User: A threonine on a helix of a PhnB-like domain-containing protein sits in the middle of the site that a 90-residue minibinder covers with its strands.

The target sequence: MTLAKNTVCIWYDRDAEEAARFYSTVFPDTELKAVHRAPSDYPAGKAGDVLTVDFTVAGIPCIGLNGGPAFKHSEAFSFQIATEDQEETDRYWNAIVGNGGQESACGWCKDKWGINWQITPSTLTEAMAAGGEEAKRAFEAMMEMGKIDVARIDAARRG

The starting binder: KKYKLTIEASKLGLSKENLEKVLEKMQDILDNPDEYDDFYEKELKEIEGIDLDEDYIGILSYDKEKKIFNINENYKGKPGYMLVTVEEIE

A model of the two together, with the target as the first chain:
Amino acid sequence: MTLAKNTVCIWYDRDAEEAARFYSTVFPDTELKAVHRAPSDYPAGKAGDVLTVDFTVAGIPCIGLNGGPAFKHSEAFSFQIATEDQEETDRYWNAIVGNGGQESACGWCKDKWGINWQITPSTLTEAMAAGGEEAKRAFEAMMEMGKIDVARIDAARRG
Amino acid sequence: KKYKLTIEASKLGLSKENLEKVLEKMQDILDNPDEYDDFYEKELKEIEGIDLDEDYIGILSYDKEKKIFNINENYKGKPGYMLVTVEEIE
């Protein structure tokens, strides 16, 4: 990943490689690119342990850093993944929540490692961009949801 | 014990022989619940008897409370999945 100007560095306790491999089973344009091992001992690990991994998430370049248990993820950072329909929404949601993750509200969920994701169907994004009563109704419907129900958003958009 | 399995899946890159080994592992988990955590997860390459192409990534998980197995895979850049819901038949 030597060419990107902007790379998202994500802190993991020790499972950055496992996380990157998992994401590659879920999202398009998502691939583990390289694994880099520690050249010497460090506070969270030993020489030869996986220290960083280079990967993509839906085309976004990332580095996973096995930095140890000192830091926890919060809702202050999330990946927002656009989806086209309910089948795609369900597929991503079920993969994240069903593999050690946790559901939350308004299309948010956490993965097994605490990374926050928003699985956001395009109909919702379009409704919010439209503004006015359409946006208000879609927003209010969304606030009653965990995983986004595309049909309910579409119905709210129409009034 | 007998189980009813309900399966939803994409087209998988997993070979028939390897899928049979995954099914054997699933059976072992169901038959020996005390030997497995409430949430089990393992990369398929770590399961005994499974021989995978270098390009294959696969993960098996089982949620004991929900009685759901997940297989999530990537083969040659193509994601795939199998969701298996388990119901014990009396």
């Amino acid at each position: 990943m030597t060419l990107a100007k902007n790379t998202v560095c994500i802190w993991y306790d020790r499972d950055a490689e496992e996380a990157a491999r998992f994401y590659s089973t879920v999202f398009p344009d998502t691939e583990l690119k390289a694994v880099h091992r520690a050249p010497s001992d460090y506070p969270a690990g030993k020489a030869g342990d996986v220290l960083t991994v280079d990967f993509t998430v839906a085309g976004i370049p990332c580095i996973g850093l096995n930095g140890g248990p000192a830091f926890k993820h919060s809702e202050a950072f999330s990946f927002q993944i656009a989806t086209e329909d309910q089948e795609e929404t369900d597929r991503y949601w079920n993969a994240i929540v069903g593999n050690g993750g946790q559901e939350s509200a308004c299309g948010w969920c956490k993965d097994k490692w605490g990374i926050n994701w928003q699985i956001t169907p395009s109909t919702l994004t379009e409704a919010m961009a439209a503004g006015g009563e359409e946006a208000k109704r879609a927003f209010e419907a969304m606030m009653e949801m965990g995983k986004i129900d595309v049909a309910r958003i579409d119905a709210a958009r129409r009034g | 014990k007998k189980y009813k399995l309900t399966i939803e899946a994409s087209k998988l890159g997993l070979s028939k022989e390897n899928l049979e080994k995954v099914l054997e592992k699933m059976q072992d988990i169901l038959d020996n619940p005390d030997e497995y955590d409430d949430f089990y997860e393992k990369e398929l390459k770590e399961i005994e008897g499974i021989d995978l192409d270098e390009d294959y990534i696969g993960i098996l998980s089982y949620d004991k409370e929900k009685k759901i197995f997940n297989i999530n895979e990537n083969y040659k850049g193509k994601p795939g999945y199998m969701l298996v819901t388990v119901e014990e038949i009396e």

What is known about their binding?

Advisor: Nothing is measured; all structures and outcomes here are computed. Each mutant is compared with the parent sequence, the best design up to that point.

User: Is I57M a gain or a loss for binding?

Advisor: A predicted loss. I57, on the binder's third strand, rests against target R21 and T25, whereas the mutant has no reliable placement. Branched isoleucine may fit there better than long, flexible methionine.

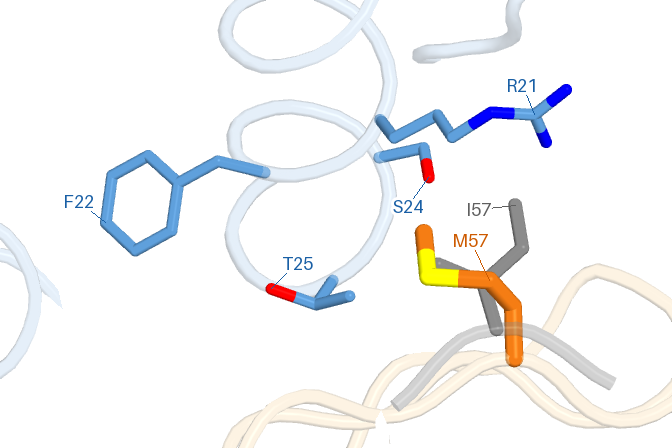
I57M near target R21 and T25, with the old side chain gray, the new one orange and target residues blue. Each close-up shows one of several predicted models, with close polar atoms joined by dashes; the text follows the consensus of the predictions, so the two can differ.

User: Could P79Q cost the binder some grip?

Advisor: No, the predicted grip tightens. Proline on the fifth strand only grazes the target. Glutamine hydrogen-bonds to the backbone of target S24 and F27 and lies against T25 and V26, its amide apparently suiting the exposed backbone where the helix ends. Q79 joins the parent sequence.

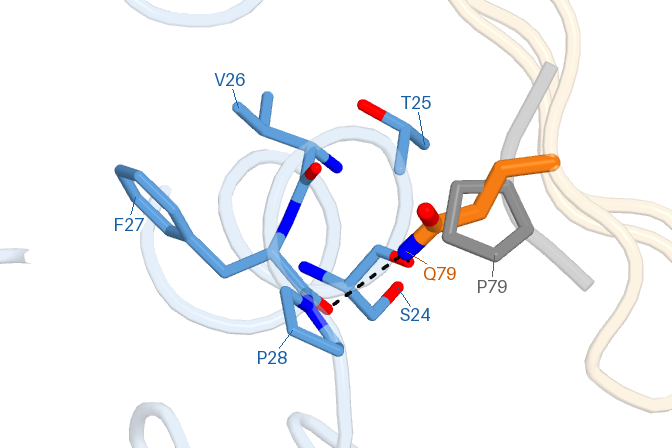
P79Q beside target S24 through P28.

User: Do F39L and E43K together make the binder less effective?

Advisor: Yes, far less, by prediction. Both are on the second strand. F39 covers target N99 and G100, but leucine reaches only G100. E43 forms a salt bridge with target R21, which lysine gives up while bringing a like charge. Either substitution could be responsible.

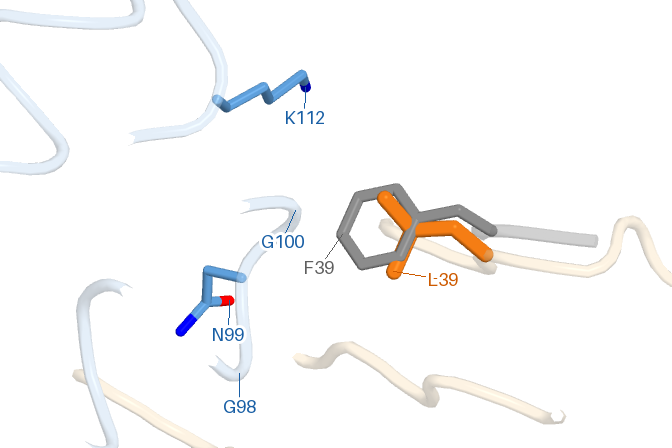
F39L near target N99 and G100.

User: Does A9G undermine what the parent sequence does well?

Advisor: No, it keeps pace in the model. Neither residue at this first-strand position holds a target contact. Binder L83 newly meets target N94 without evident benefit, and A9 stays.

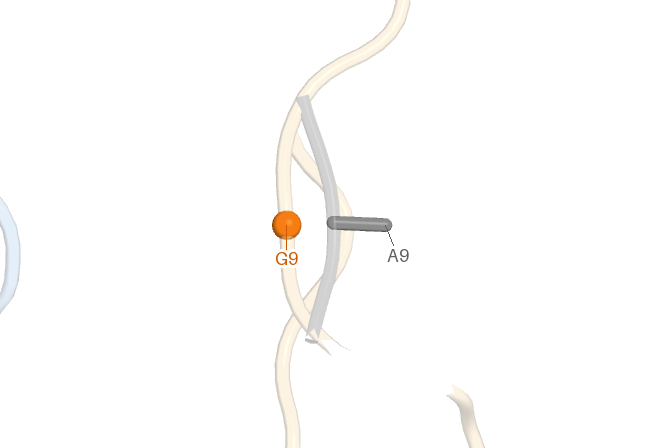
A9G, with no target residue close enough to draw.

User: Is N74F a gain or a loss?

Advisor: Seemingly a large loss, as predicted. N74, on the fourth strand, hydrogen-bonds to the backbone of target S24 and nestles against S24 and T25. Phenylalanine cannot make that bond and is probably too bulky; the mutant finds no dependable binding position.

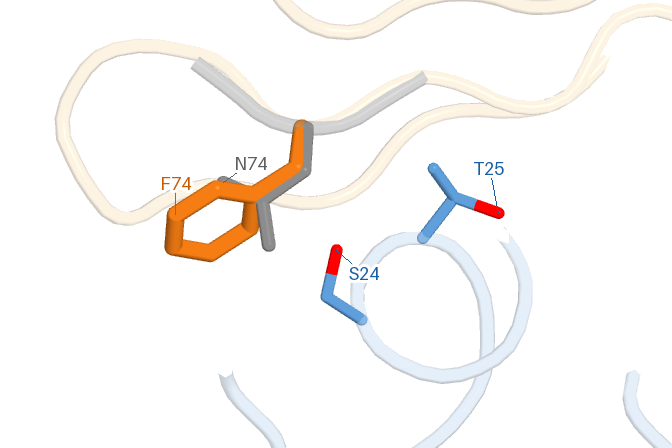
N74F beside target S24 and T25.

User: Could S61A with N72T loosen the grip?

Advisor: No, it is predicted to tighten. Alanine gives up the hydrogen bond from binder S61 to target N99. But where N72 only skims the target in the parent sequence, threonine hydrogen-bonds to T25 and fits against T25 and A95. Binder N70 also moves its hydrogen bond from the backbone of target G98 to that of N94. Threonine's hydroxyl and methyl plausibly suit this partly polar patch, though neither substitution is isolated. Both carry forward.

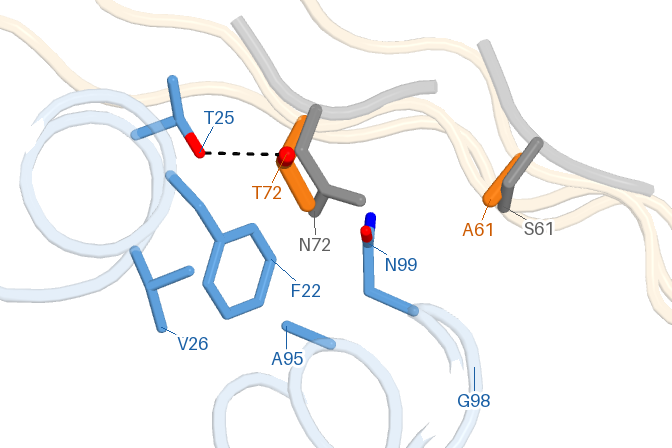
N72T and S61A near target T25, A95 and N99.

User: Do K25V and Q79G render the binder less effective?

Advisor: Yes, much less in the prediction, which leaves its placement uncertain. The binder's K25 sits on a helix without lasting target contact, while glycine removes the side chain that bonds to target S24 and F27. That makes Q79G the likelier cause, but valine could also unsettle the helix.

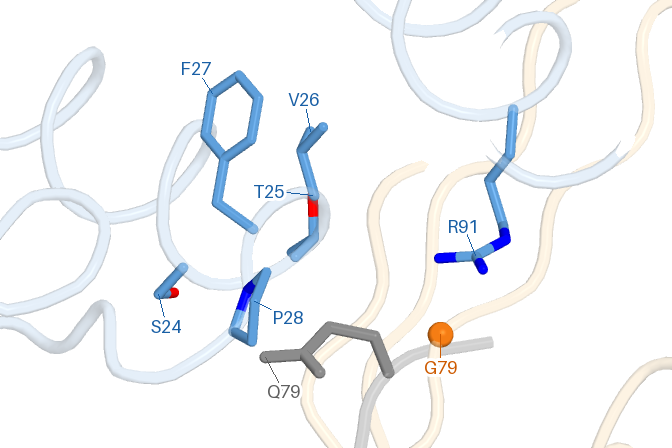
Q79G near target S24 through P28.

User: Do E73A and Q79S undermine the parent sequence's binding?

Advisor: Yes, severely in the model, and no clear binding arrangement emerges. Binder E73 only brushes target T25. Serine is polar but probably too short to replace the backbone bonds of Q79, although E73A may share the blame.

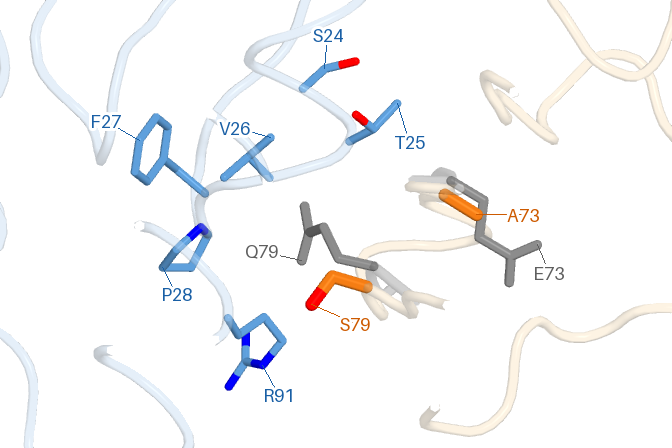
Q79S and E73A near target S24 through P28 and R91.

User: Is Y81F a gain or a loss?

Advisor: Seemingly neither; the prediction is a wash. Both rings lean on target R91 from the fifth strand, suggesting that the hydroxyl adds little. Y81 stays.

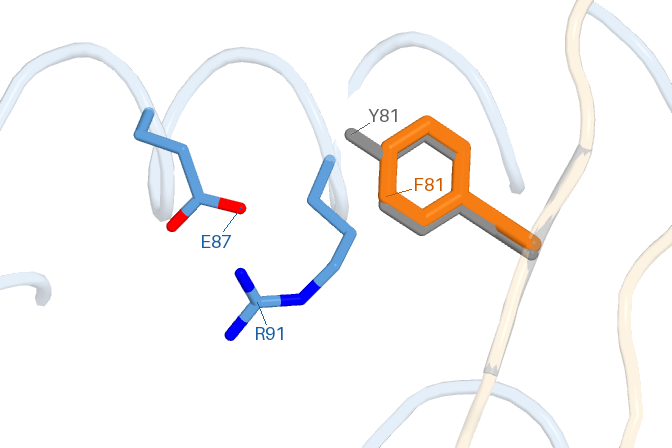
Y81F near target E87 and R91.

User: Could I59N cost some grip?

Advisor: Yes, the modelled grip loosens. I59, on the third strand, presses on target F22, while asparagine hardly reaches it, and binder T72 stops packing against target T25. A polar amide seems a poor partner for that aromatic ring.

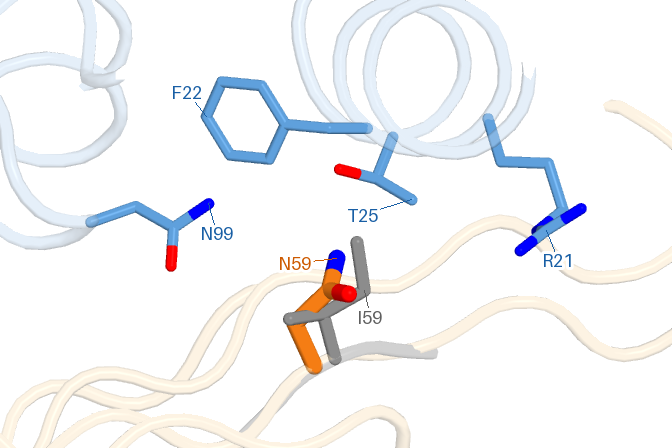
I59N near target F22 and T25.

User: Does E73Q make the binder less effective?

Advisor: Yes, by prediction. Both side chains merely graze target T25, so their own contacts do not explain it. The effect may be indirect: binder T72 loses its packing on T25, even as binder N70 gains a hydrogen bond to the backbone of target A95.

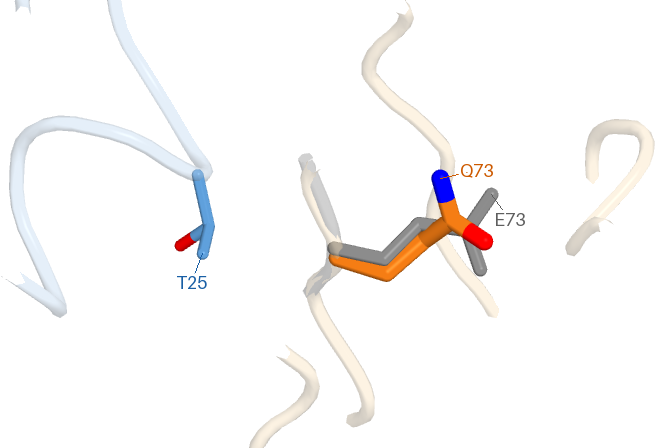
E73Q beside target T25.

User: Do F39I and K66P undermine the interface?

Advisor: Yes, the predicted damage is large, and the mutant cannot be placed with confidence. Isoleucine removes the ring lying over target N99 and G100. Proline replaces a loop lysine that just brushes target V97, and may distort that loop. Their effects cannot be separated.

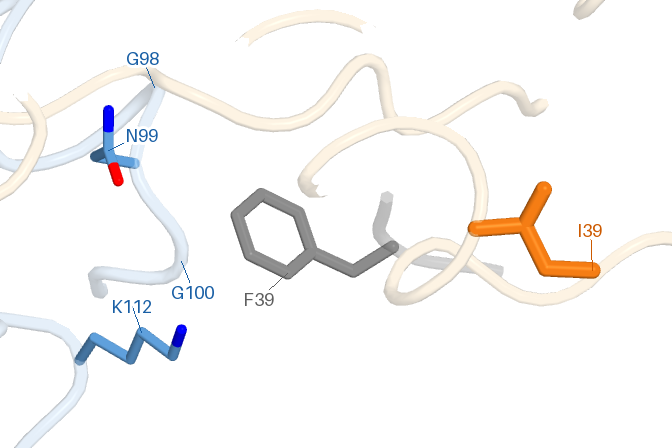
F39I near target N99 and G100, with the mutant laid onto the earlier design's pose.

User: Is F39L alone a gain or a loss?

Advisor: A predicted loss. Leucine again keeps target G100 but loses N99, and binder Q79 slips off target V26. A flat ring probably covers this loop better. The drop is milder than with E43K included, hinting that the charge reversal also hurts, though the parent sequences differ.

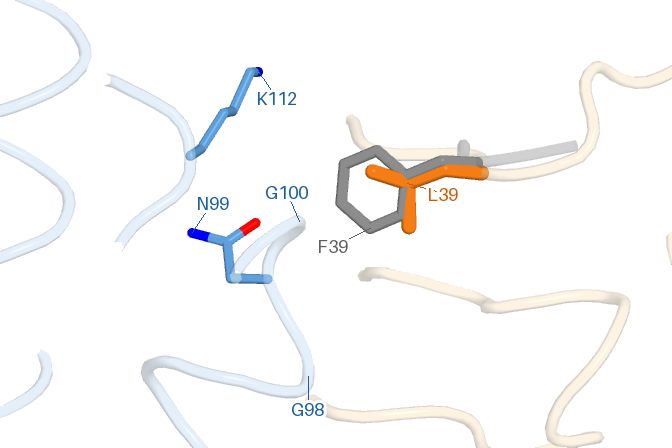
F39L near target G98 through G100 and K112.

User: Could E41S cost the binder some grip?

Advisor: No, the computed grip tightens. E41, on the second strand, touches target N99 and forms a salt bridge with K112, but also lies near the target's negative E18. Serine trades all this for a hydrogen bond to N99. That bond and relief from repulsion apparently outweigh the lost bridge. S41 enters the parent sequence.

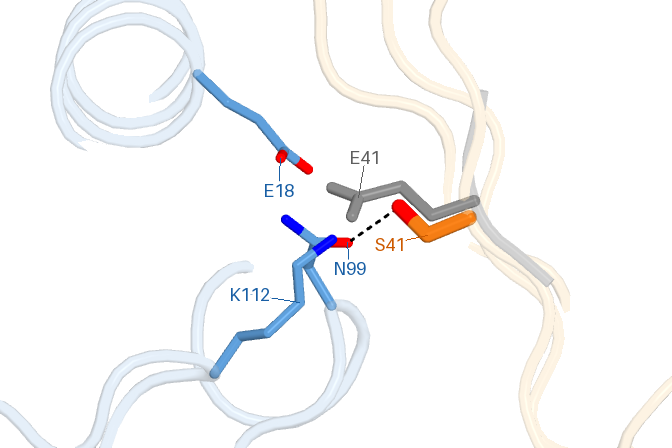
E41S among target E18, N99 and K112.

User: Does K45R render the binder less effective?

Advisor: No, it is predicted to be about equally effective. Either residue in this binder loop puts a positive charge near target R21, so the mismatch persists. K45 stays.

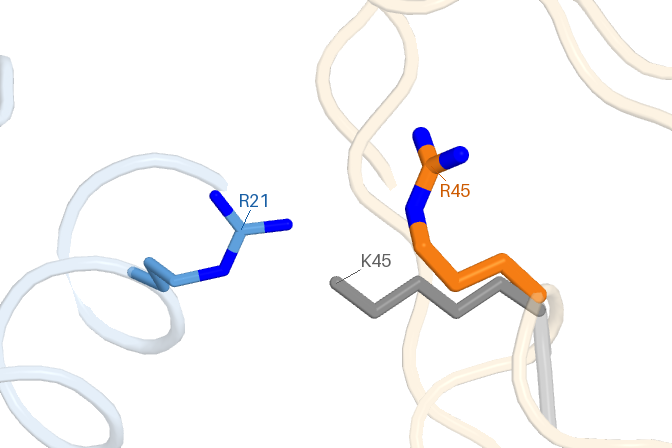
K45R beside target R21.

User: Do F39Q and E43Q undermine what the parent sequence does well?

Advisor: Yes, in the model. Q39 scarcely meets target G100 and loses N99, while Q43 gives up the salt bridge and packing with target R21. Other changes, including a new salt bridge from binder K66 to target E103, fail to compensate. Either substitution could account for the decline.

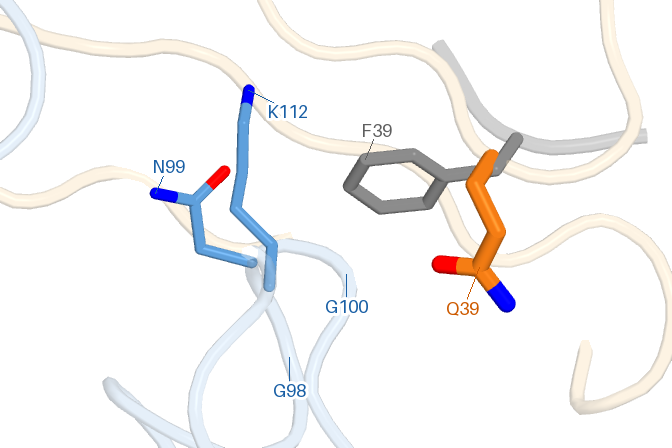
F39Q near target G98 through G100 and K112.

User: Which design is best overall?

Advisor: The one carrying P79Q, S61A, N72T and E41S. It is predicted to bind far better than the start, with a confidently modelled interface.

Its sequence: KKYKLTIEASKLGLSKENLEKVLEKMQDILDNPDEYDDFYSKELKEIEGIDLDEDYIGILAYDKEKKIFNITENYKGKQGYMLVTVEEIE

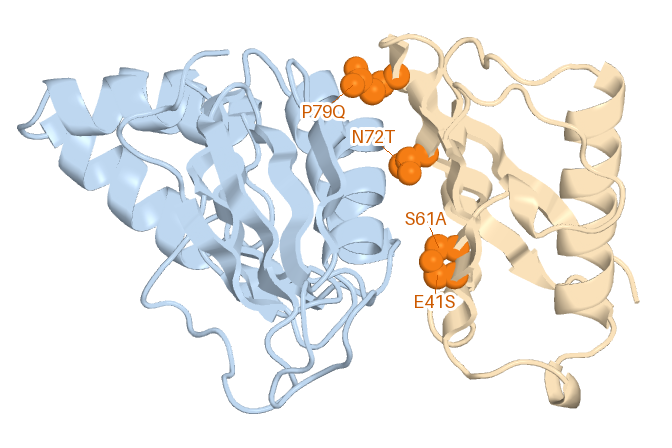
The final complex, with the target pale blue, the binder pale orange and side chains that differ from the start as orange spheres.

User: What does this target want from a binder?

Advisor: The predictions favor polar side chains fitted around the target's T25 helix: binder Q79 and N74 bonding to its backbone, and T72, introduced along with A61, bonding to T25 itself. Beside them, they favor branched hydrophobic residues, I57 against target R21 and T25 and I59 against target F22.

At the target's N99 and G100 loop, they favor the binder's F39 ring and a small, neutral S41. Binder position 81 accepts tyrosine or phenylalanine against target R91. Binder E43 complements target R21, though its contribution is never isolated, and E73 is worth keeping despite its slight contact.

They argue against methionine at binder position 57, a polar amide at 59, a bulky ring at 74 and glutamate at 41 near target E18. Losing the ring at 39 is also disfavored, as, less certainly, is shortening Q79.